# Antibody Fv variants against flagellar protein FliT

Target, FliT from Halomonas: MSSSDPRELSAADKQTLVLKRYEALRVLADEMLELARAETWNELIQQQARYVVEVERLSRMEQDLTFDAMGRERKATLLEAILESEREMRERLVARRDELGELIGSSQRKRDLSRAYRTGSGHNVVDAEHAFAVDPSRKSPGTP

Starting Fv: VH: QVQLQESGPGLVKPSETLSLTCTVSGFDYGFTQDHWVRQAPGKGLEWLGVIDDFGDAGYNTPFTSRLTISVDTSKNQFSLKLSSVTAADTAVYYCARSDPTYNTHWGQGTLVTVSS VL: EIVLTQSPDFQSVTPKEKVTITCRASQSIISILHWYQQKPDQSPKLLIKHASKLISGIPSRFSGSGSGTDFTLTINSLEAEDAATYYCQQLDLRSSTFGQGTKLEIK

Co-folded model of the target and the binder:
């Protein structure tokens, strides 16, 4: 510990740790995008769950930190990269939801007309959308 | 390039505490998961525990009473202390770090012998 | 808590043959499953993460598949350097277990 008080980190040390975590969020966002591109949806869901947890932890850590000018600039650059990966990932998730909707509709047309089941189970697609909605499209917010 | 290096005494007396440190270089991401794994001679891999870069740890159940893992993120190090060792704790001890995407890098391993 | 049981424990194999190693979990895995190769006197080497994602630099003859409780590592055309012990590993944020290992030797 480089600070003179081992029970408390200096503002500079806290900023360094927070920026490392933003870098890790960028890596996670890029990995999630690659999983979406490869259509490996179960792995994407697992990584999204991890992403949500780490965003919440980072938000708590950052809560009372004031960045210097260089720190603010680095954070903004990282957030831009995260948001760009999130945007493409969201487009792919929507396309997947639409694809599943077509498959569900086709299966329902094959059922006998005497069956009254009308609504599909789109919950898998909805779960991906909910995980996606927690994505840091806004700055790792504190508690709302 | 990411490198992990285990360090510590190679010989420990029974009933004492085995203490190892892993120093990581070339890796500077947060959200790491740092593992200790051991392998007794001629045996398989045995997971001992993990610590993340927030200091939250998990231990393999048989070791919960004897094992402490700690992390010092400012030095890029994590450590193992295993108390009350016996000959059954003789093994090669590996450290490993998983990055945020679960790519995992391993140290070369260090043999620790428990003997009088 | 989760036990991973590999099959077989040991197999003597002929080069160029297809080899299949299985890993069965005692309960359905919602966590991550990896495959490792370990040669004598070496550290484990990660081959496959997330059950099926091949690690960069690992030959394409290796593949992984499975979900839930049943997972498979396949070597499609065994080469002599593939003689090693193979482990599956499950993990989450706070826990992990390894399978007991499968040793492959060349006939």
């Amino acid at each position: 510990m480089s600070s003179s008080d081992p029970r408390e980190l200096s503002a500079a040390d806290k900023q360094t740790l927070v920026l490392k975590r933003y870098e890790a969020l960028r890596v996670l966002a890029d990995e999630m995008l690659e999983l979406a591109r490869a259509e490996t949806w179960n792995e994407l869901i697992q990584q999204q769950a991890r992403y949500v947890v780490e965003v919440e932890r980072l938000s708590r850590m950052e809560q009372d930190l004031t960045f210097d000018a260089m720190g603010r600039e680095r954070k903004a650059t990282l957030l831009e990269a995260i948001l760009e990966s999130e945007r493409e990932m969201r487009e792919r998730l929507v396309a997947r939801r639409d694809e599943l909707g077509e498959l569900i509709g086709s299966s329902q047309r094959k059922r006998d007309l005497s069956r009254a089941y009308r609504t599909g189970s789109g919950h898998n697609v909805v779960d991906a959308e909910h995980a996606f909605a927690v994505d840091p499209s806004r700055k790792s917010p504190g508690t709302p | 390039q990411v490198q992990l290096q285990e360090s510590g005494p190679g010989l420990v007396k029974p009933s004492e505490t085995l203490s190892l440190t892993c120093t990581v270089s070339g890796f500077d991401y947060g959200f790491t998961q740092d593992h200790w794994v051991r392998q007794a001679p001629g045996k398989g891999l045995e997971w001992l525990g993990v610590i993340d870069d927030f200091g939250d740890a998990g231990y393999n159940t048989p070791f919960t009473s004897r094992l402490t893992i700690s992390v010092d993120t400012s030095k890029n190090q994590f450590s193992l202390k295993l108390s009350s060792v016996t000959a059954a704790d003789t093994a090669v001890y590996y450290c490993a770090r998983s990055d945020p995407t679960y790519n995992t890098h391993w140290g070369q391993g260090t043999l620790v012998t428990v003997s009088s | 808590e989760i036990v991973l049981t590999q099959s077989p424990d040991f197999q003597s194999v002929t080069p160029k043959e297809k080899v299949t190693i299985t890993c069965r979990a005692s309960q359905s895995i919602i966590s991550i499953l990896h495959w490792y190769q370990q040669k004598p006197d070496q550290s484990p080497k990660l081959l496959i993460k997330h059950a099926s994602k091949l690690i960069s630099g690992i030959p394409s003859r290796f593949s992984g598949s499975g979900s839930g409780t049943d997972f498979t590592l396949t070597i499609n055309s065994l080469e002599a350097e593939d003689a090693a012990t193979y482990y599956c590993q499950q993990l989450d944020l706070r826990s992990s277990t390894f399978g007991q290992g499968t040793k492959l030797e060349i006939k």

The site was mostly helical, with nonpolar A24, L25 and V27 lying among charged and polar residues, including R21, E31, Q46, R50 and R57. The starting heavy chain (HC) covered the nonpolar patch and paired aspartates with K20, R21 and R57. The light chain (LC) met E31, E43, Q46, Q47 and R50.

Binder residues carry HC or LC, and unprefixed residues belong to FliT. Numbering is sequential along each chain. All structures and outcomes here were computed rather than measured. Each trial was compared with the reference, meaning the best design so far.

## Trial 1

Y to D at HC position 29 gave a predicted loss in affinity. The CDR-H1 tyrosine had rested against V27, and the aspartate variant could not be placed reliably. A charge probably suited this nonpolar surface poorly.

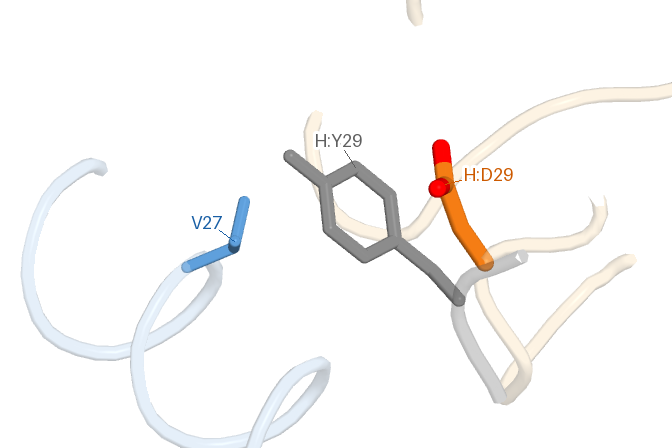
Y to D at HC position 29 beside V27, with the old side chain gray, the new one orange and target residues blue. These views use one predicted model apiece and draw its polar contacts as dashes; a bond that most other predictions lack is treated as absent in the text.

## Trial 2

With Q to E at HC position 33, binding was expected to be poorer. The glutamine had only grazed R50, and the variant's binding geometry was uncertain. That faint contact did not explain the loss, but a nearby arginine was evidently not enough to favor an acid.

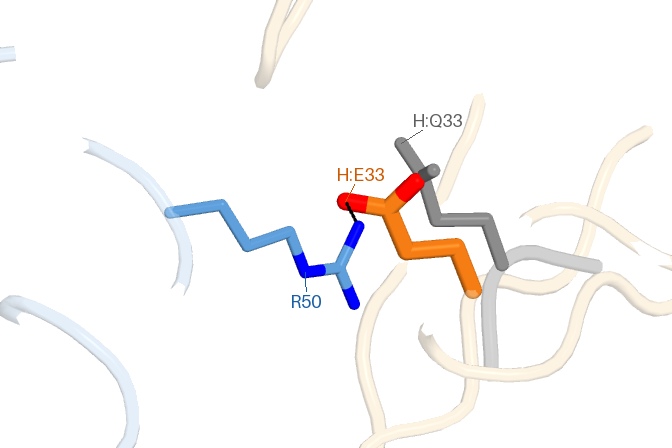
Q to E at HC position 33, with R50.

## Trial 3

For F to Q at HC position 54 with P to L at HC position 100, modelled binding was weaker than for the reference. The phenylalanine had lain against R21 and R57, while the proline touched A24 and hydrogen-bonded to R50 through the backbone. No dependable complex emerged, and either mutation could have been responsible.

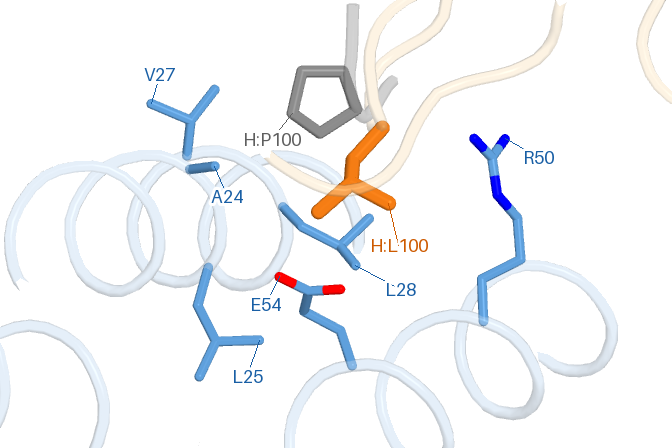
P to L at HC position 100, with A24, V27, L28 and R50.

## Trial 4

After D to E at HC position 56 and K to V at LC position 53, predicted binding deteriorated. HC D56 had formed a salt bridge with R57, whereas LC K53 had no consistent partner. The longer acid may have fitted poorly, but the variant's placement was uncertain and neither mutation was tested alone.

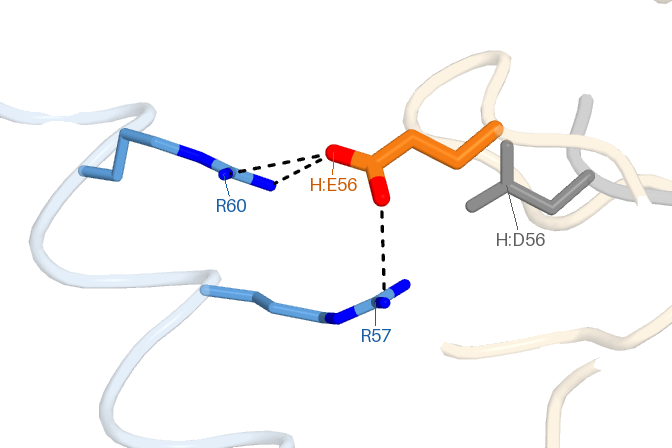
D to E at HC position 56, with R57 and R60.

## Trial 5

H to L at LC position 50 brought a computed loss in affinity. The CDR-L2 histidine had sat against E43 and Q47, and the leucine's contacts could not be established. These polar neighbors plausibly preferred a side chain able to hydrogen-bond.

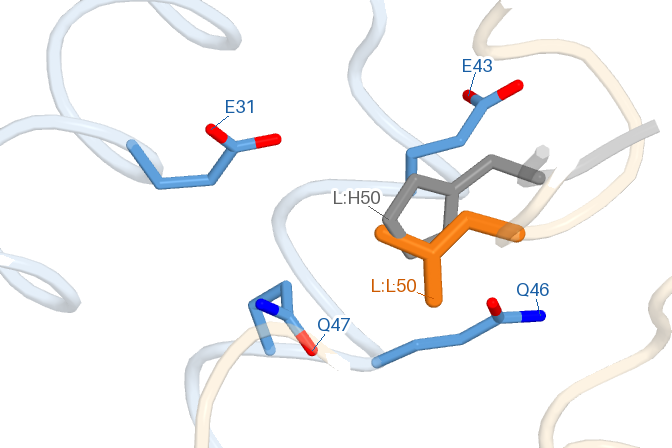
H to L at LC position 50, with E31, E43, Q46 and Q47.

## Trial 6

With F to D at HC position 54, binding was predicted to be poorer. The CDR-H2 ring had packed against R21 and R57, and the variant found no convincing orientation. Arginine offers a flat face and an aliphatic stem as well as charge, so a ring may have served better than another acid.

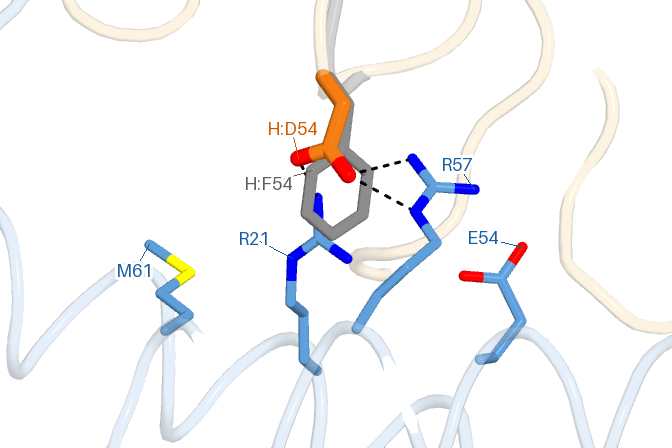
F to D at HC position 54, with R21, E54, R57 and M61.

## Trial 7

Modelled binding strength for D to W at HC position 52 fell below the reference. The aspartate had paired with R57, and the new complex was unresolved. Tryptophan removed that charge and probably crowded the loop.

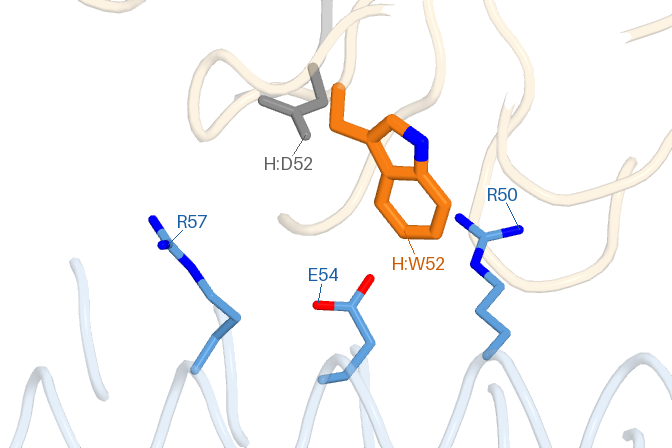
D to W at HC position 52, with R50, E54 and R57.

## Trial 8

For Y to L at HC position 29, predicted binding improved. Tyrosine had contacted V27, whereas leucine settled against E23 and A24. Together with the aspartate result, this suggested that a medium-sized nonpolar side chain fitted the helix well. The variant became the reference.

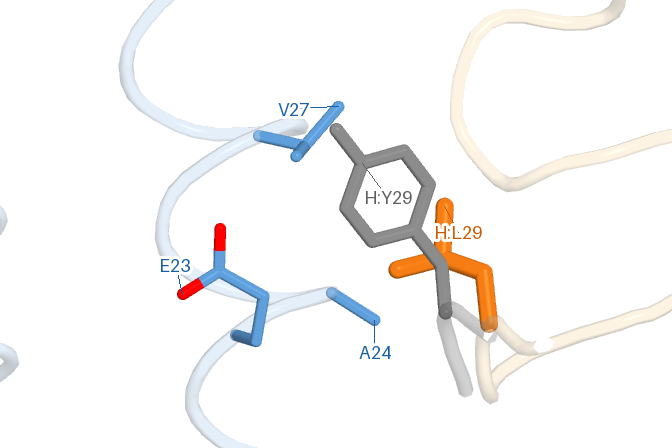
Y to L at HC position 29, with E23, A24 and V27.

## Trial 9

L to V at LC position 93 produced a predicted drop in affinity. The CDR-L3 leucine had leaned on R50, while valine made no lasting contact. One carbon shorter, it probably lacked the reach.

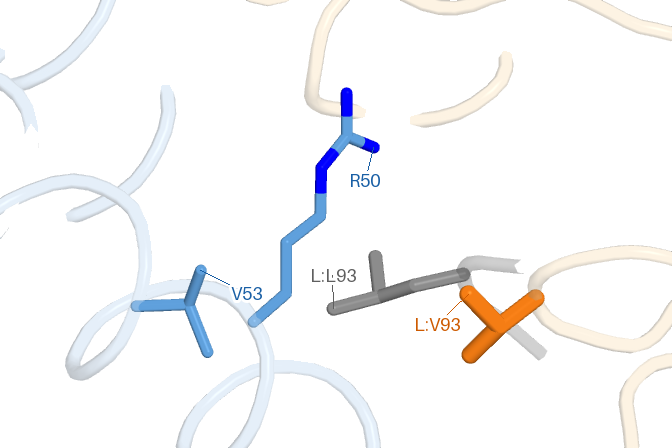
L to V at LC position 93, with R50 and V53.

## Trial 10

With I to T at LC position 32, binding was expected to be far poorer. Both side chains touched Q46. Elsewhere, HC T101 gained contact with V27, but HC D28 stopped packing against K20, HC P100 left A24, and HC D53 lost its backbone hydrogen bond to R21. Reduced nonpolar bulk in CDR-L1 may have mattered, though the contacts did not clearly explain so large a drop.

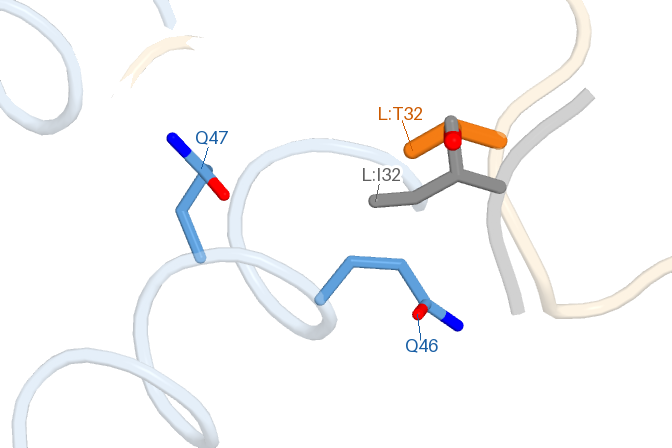
I to T at LC position 32, with Q46 and Q47.

## Trial 11

Computed binding strength for F to N at HC position 54 was far below the reference. The ring against R21 and R57 was gone, and no reliable arrangement was found. Since neutral asparagine and charged aspartate both lost ground, the missing aromatic surface was the likely common cause.

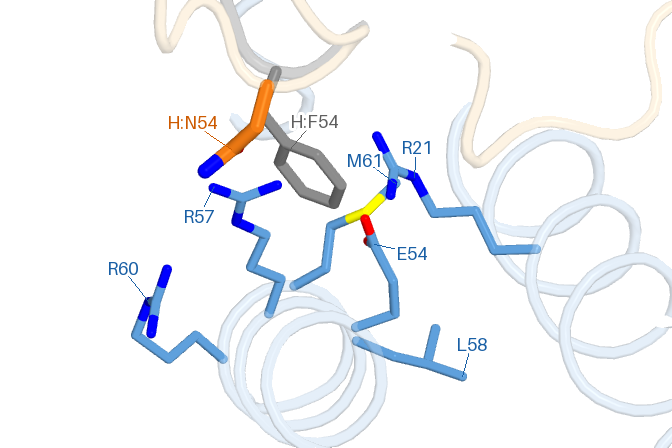
F to N at HC position 54, with R21, E54, R57 and M61.

## Trial 12

For D to E at HC position 53, predicted binding deteriorated sharply. Aspartate had held R21 through both a salt bridge and a backbone hydrogen bond, and the glutamate variant could not be positioned with confidence. With charge conserved, the extra methylene presumably upset the spacing.

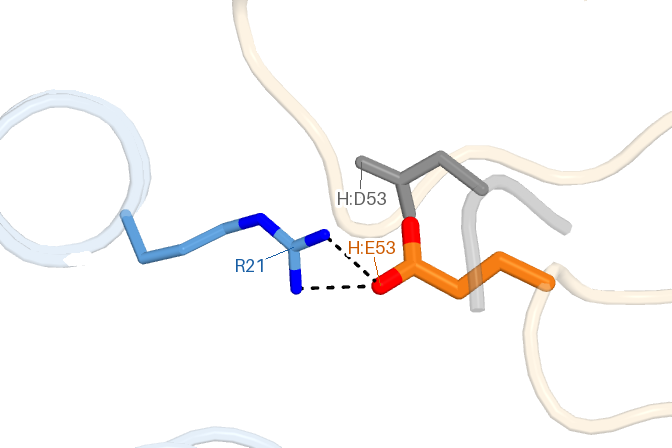
D to E at HC position 53, with R21.

## Trial 13

I to R at LC position 32 gave a modelled loss in affinity. Arginine still touched Q46, but backbone hydrogen bonds between HC P100 and R50 and between LC S31 and Q46 disappeared. Taken with threonine, this hinted that the position preferred a nonpolar side chain.

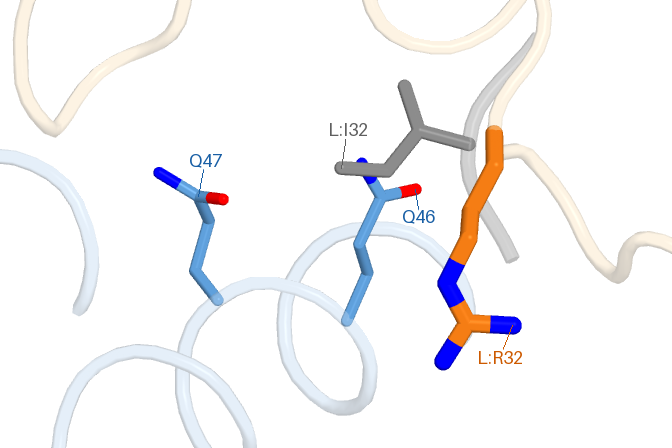
I to R at LC position 32, with Q46 and Q47.

## Trial 14

With G to A at HC position 30, binding was predicted to be far better. Glycine had merely brushed K20 and A24, whereas alanine packed against R21. Its methyl group may have filled a gap and steadied CDR-H1.

The three HC contacts lost in trial 10 vanished here too, so their loss alone was unlikely to explain that earlier drop. This variant, carrying HC L29 and HC A30, became the reference.

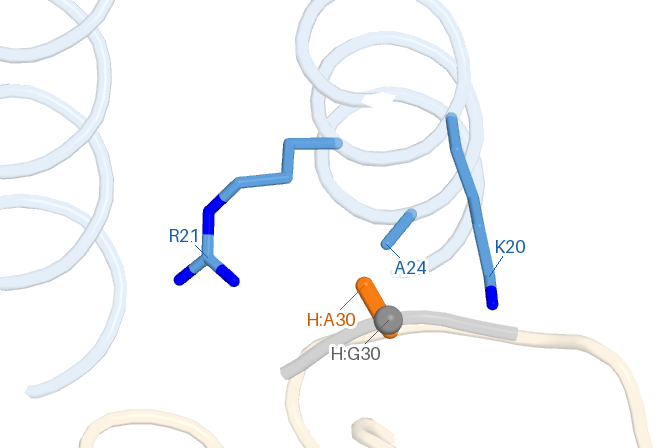
G to A at HC position 30, with K20, R21 and A24.

## Trial 15

Predicted binding strength for D to T at HC position 99 was far lower than for the reference. The CDR-H3 aspartate had made only marginal contact with R50, and the variant had no trustworthy placement. Contacts explained little, although threonine's branching near the backbone might have strained the loop.

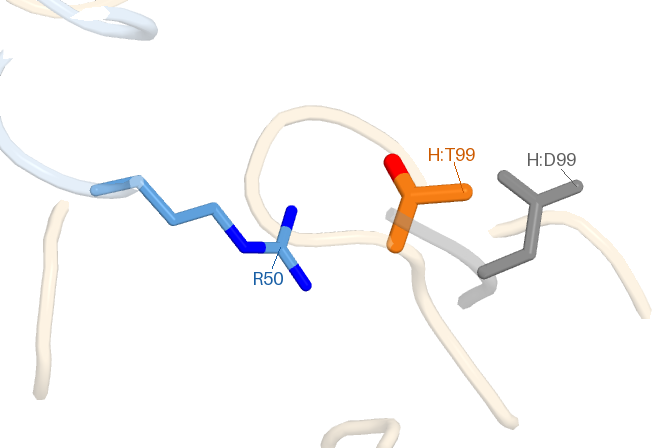
D to T at HC position 99 beside R50, with the variant laid onto the earlier design's pose.

## Trial 16

For D to G at HC position 99 with Y to N at HC position 102, computed binding improved. Glycine replaced the aspartate's faint contact with a backbone hydrogen bond to R50. Asparagine also hydrogen-bonded to R50, whereas tyrosine had rested on Q47. HC P100 additionally reached L28, and LC H50 reached E31.

Given the threonine result, room or flexibility at HC position 99 seemed a likelier explanation than charge removal, but neither mutation could be credited alone. Both were carried into the reference.

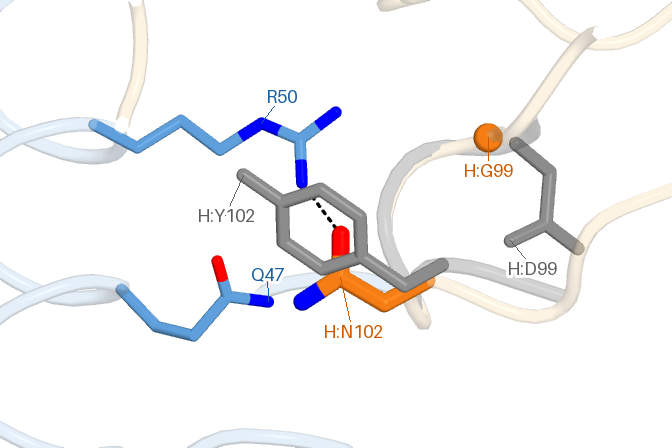
D to G at HC position 99 and Y to N at HC position 102, with Q47 and R50.

## Trial 17

A to T at LC position 51 left predicted affinity about the same. Alanine had scarcely reached E43, while threonine hydrogen-bonded to it. The cost of shedding water may have offset the new bond. The mutation was not kept.

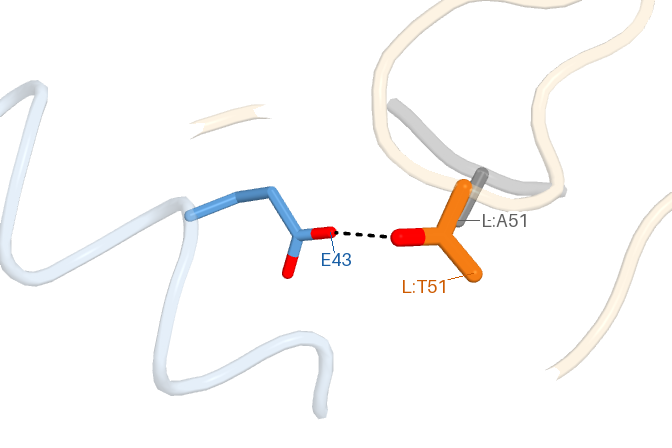
A to T at LC position 51, with E43.

## The best design

The trial 16 variant ranked highest, with a confidently modelled interface and predicted binding far better than the start. Its mutations all lay in the HC: Y to L at position 29, G to A at position 30, D to G at position 99 and Y to N at position 102.

Final Fv: VH: QVQLQESGPGLVKPSETLSLTCTVSGFDLAFTQDHWVRQAPGKGLEWLGVIDDFGDAGYNTPFTSRLTISVDTSKNQFSLKLSSVTAADTAVYYCARSGPTNNTHWGQGTLVTVSS VL: EIVLTQSPDFQSVTPKEKVTITCRASQSIISILHWYQQKPDQSPKLLIKHASKLISGIPSRFSGSGSGTDFTLTINSLEAEDAATYYCQQLDLRSSTFGQGTKLEIK

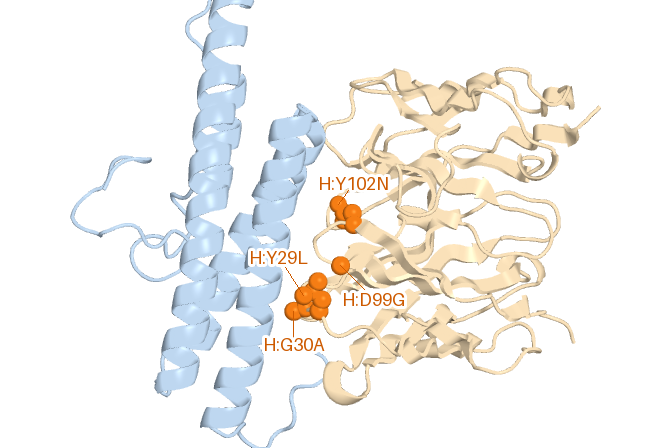
The whole final complex, with FliT pale blue, the binder pale orange and side chains that differ from the start as orange spheres.

## What FliT wants from a binder

Along the stretch from K20 to L28, the predictions favored close nonpolar packing: HC L29 against A24 and V27, and a small HC A30 against K20 and R21. HC F31 made broad contacts beside them but was never varied.

At R21 and R57, they favored short acids around an aromatic ring. HC D52, HC D53 and HC D56 supplied salt bridges, while HC F54 lay against both arginines and M61.

At R50, the favored arrangement combined backbone hydrogen bonds from HC F31, HC G99 and HC P100, a hydrogen bond from HC N102, and packing from LC L93. Nearby, the predictions preferred nonpolar LC I32 against E43 and Q46, and polar LC H50 beside E31 and E43.

They disfavored new acids at HC positions 29 and 33, small polar residues at HC position 54, tryptophan at HC position 52, a longer acid at HC position 53 and threonine at HC position 99. In the LC, the changes to avoid were polar or charged residues at position 32, leucine at position 50 and a shorter side chain at position 93. Even on this arginine-rich surface, complementary charge appeared to help predicted binding only where size and shape also fitted.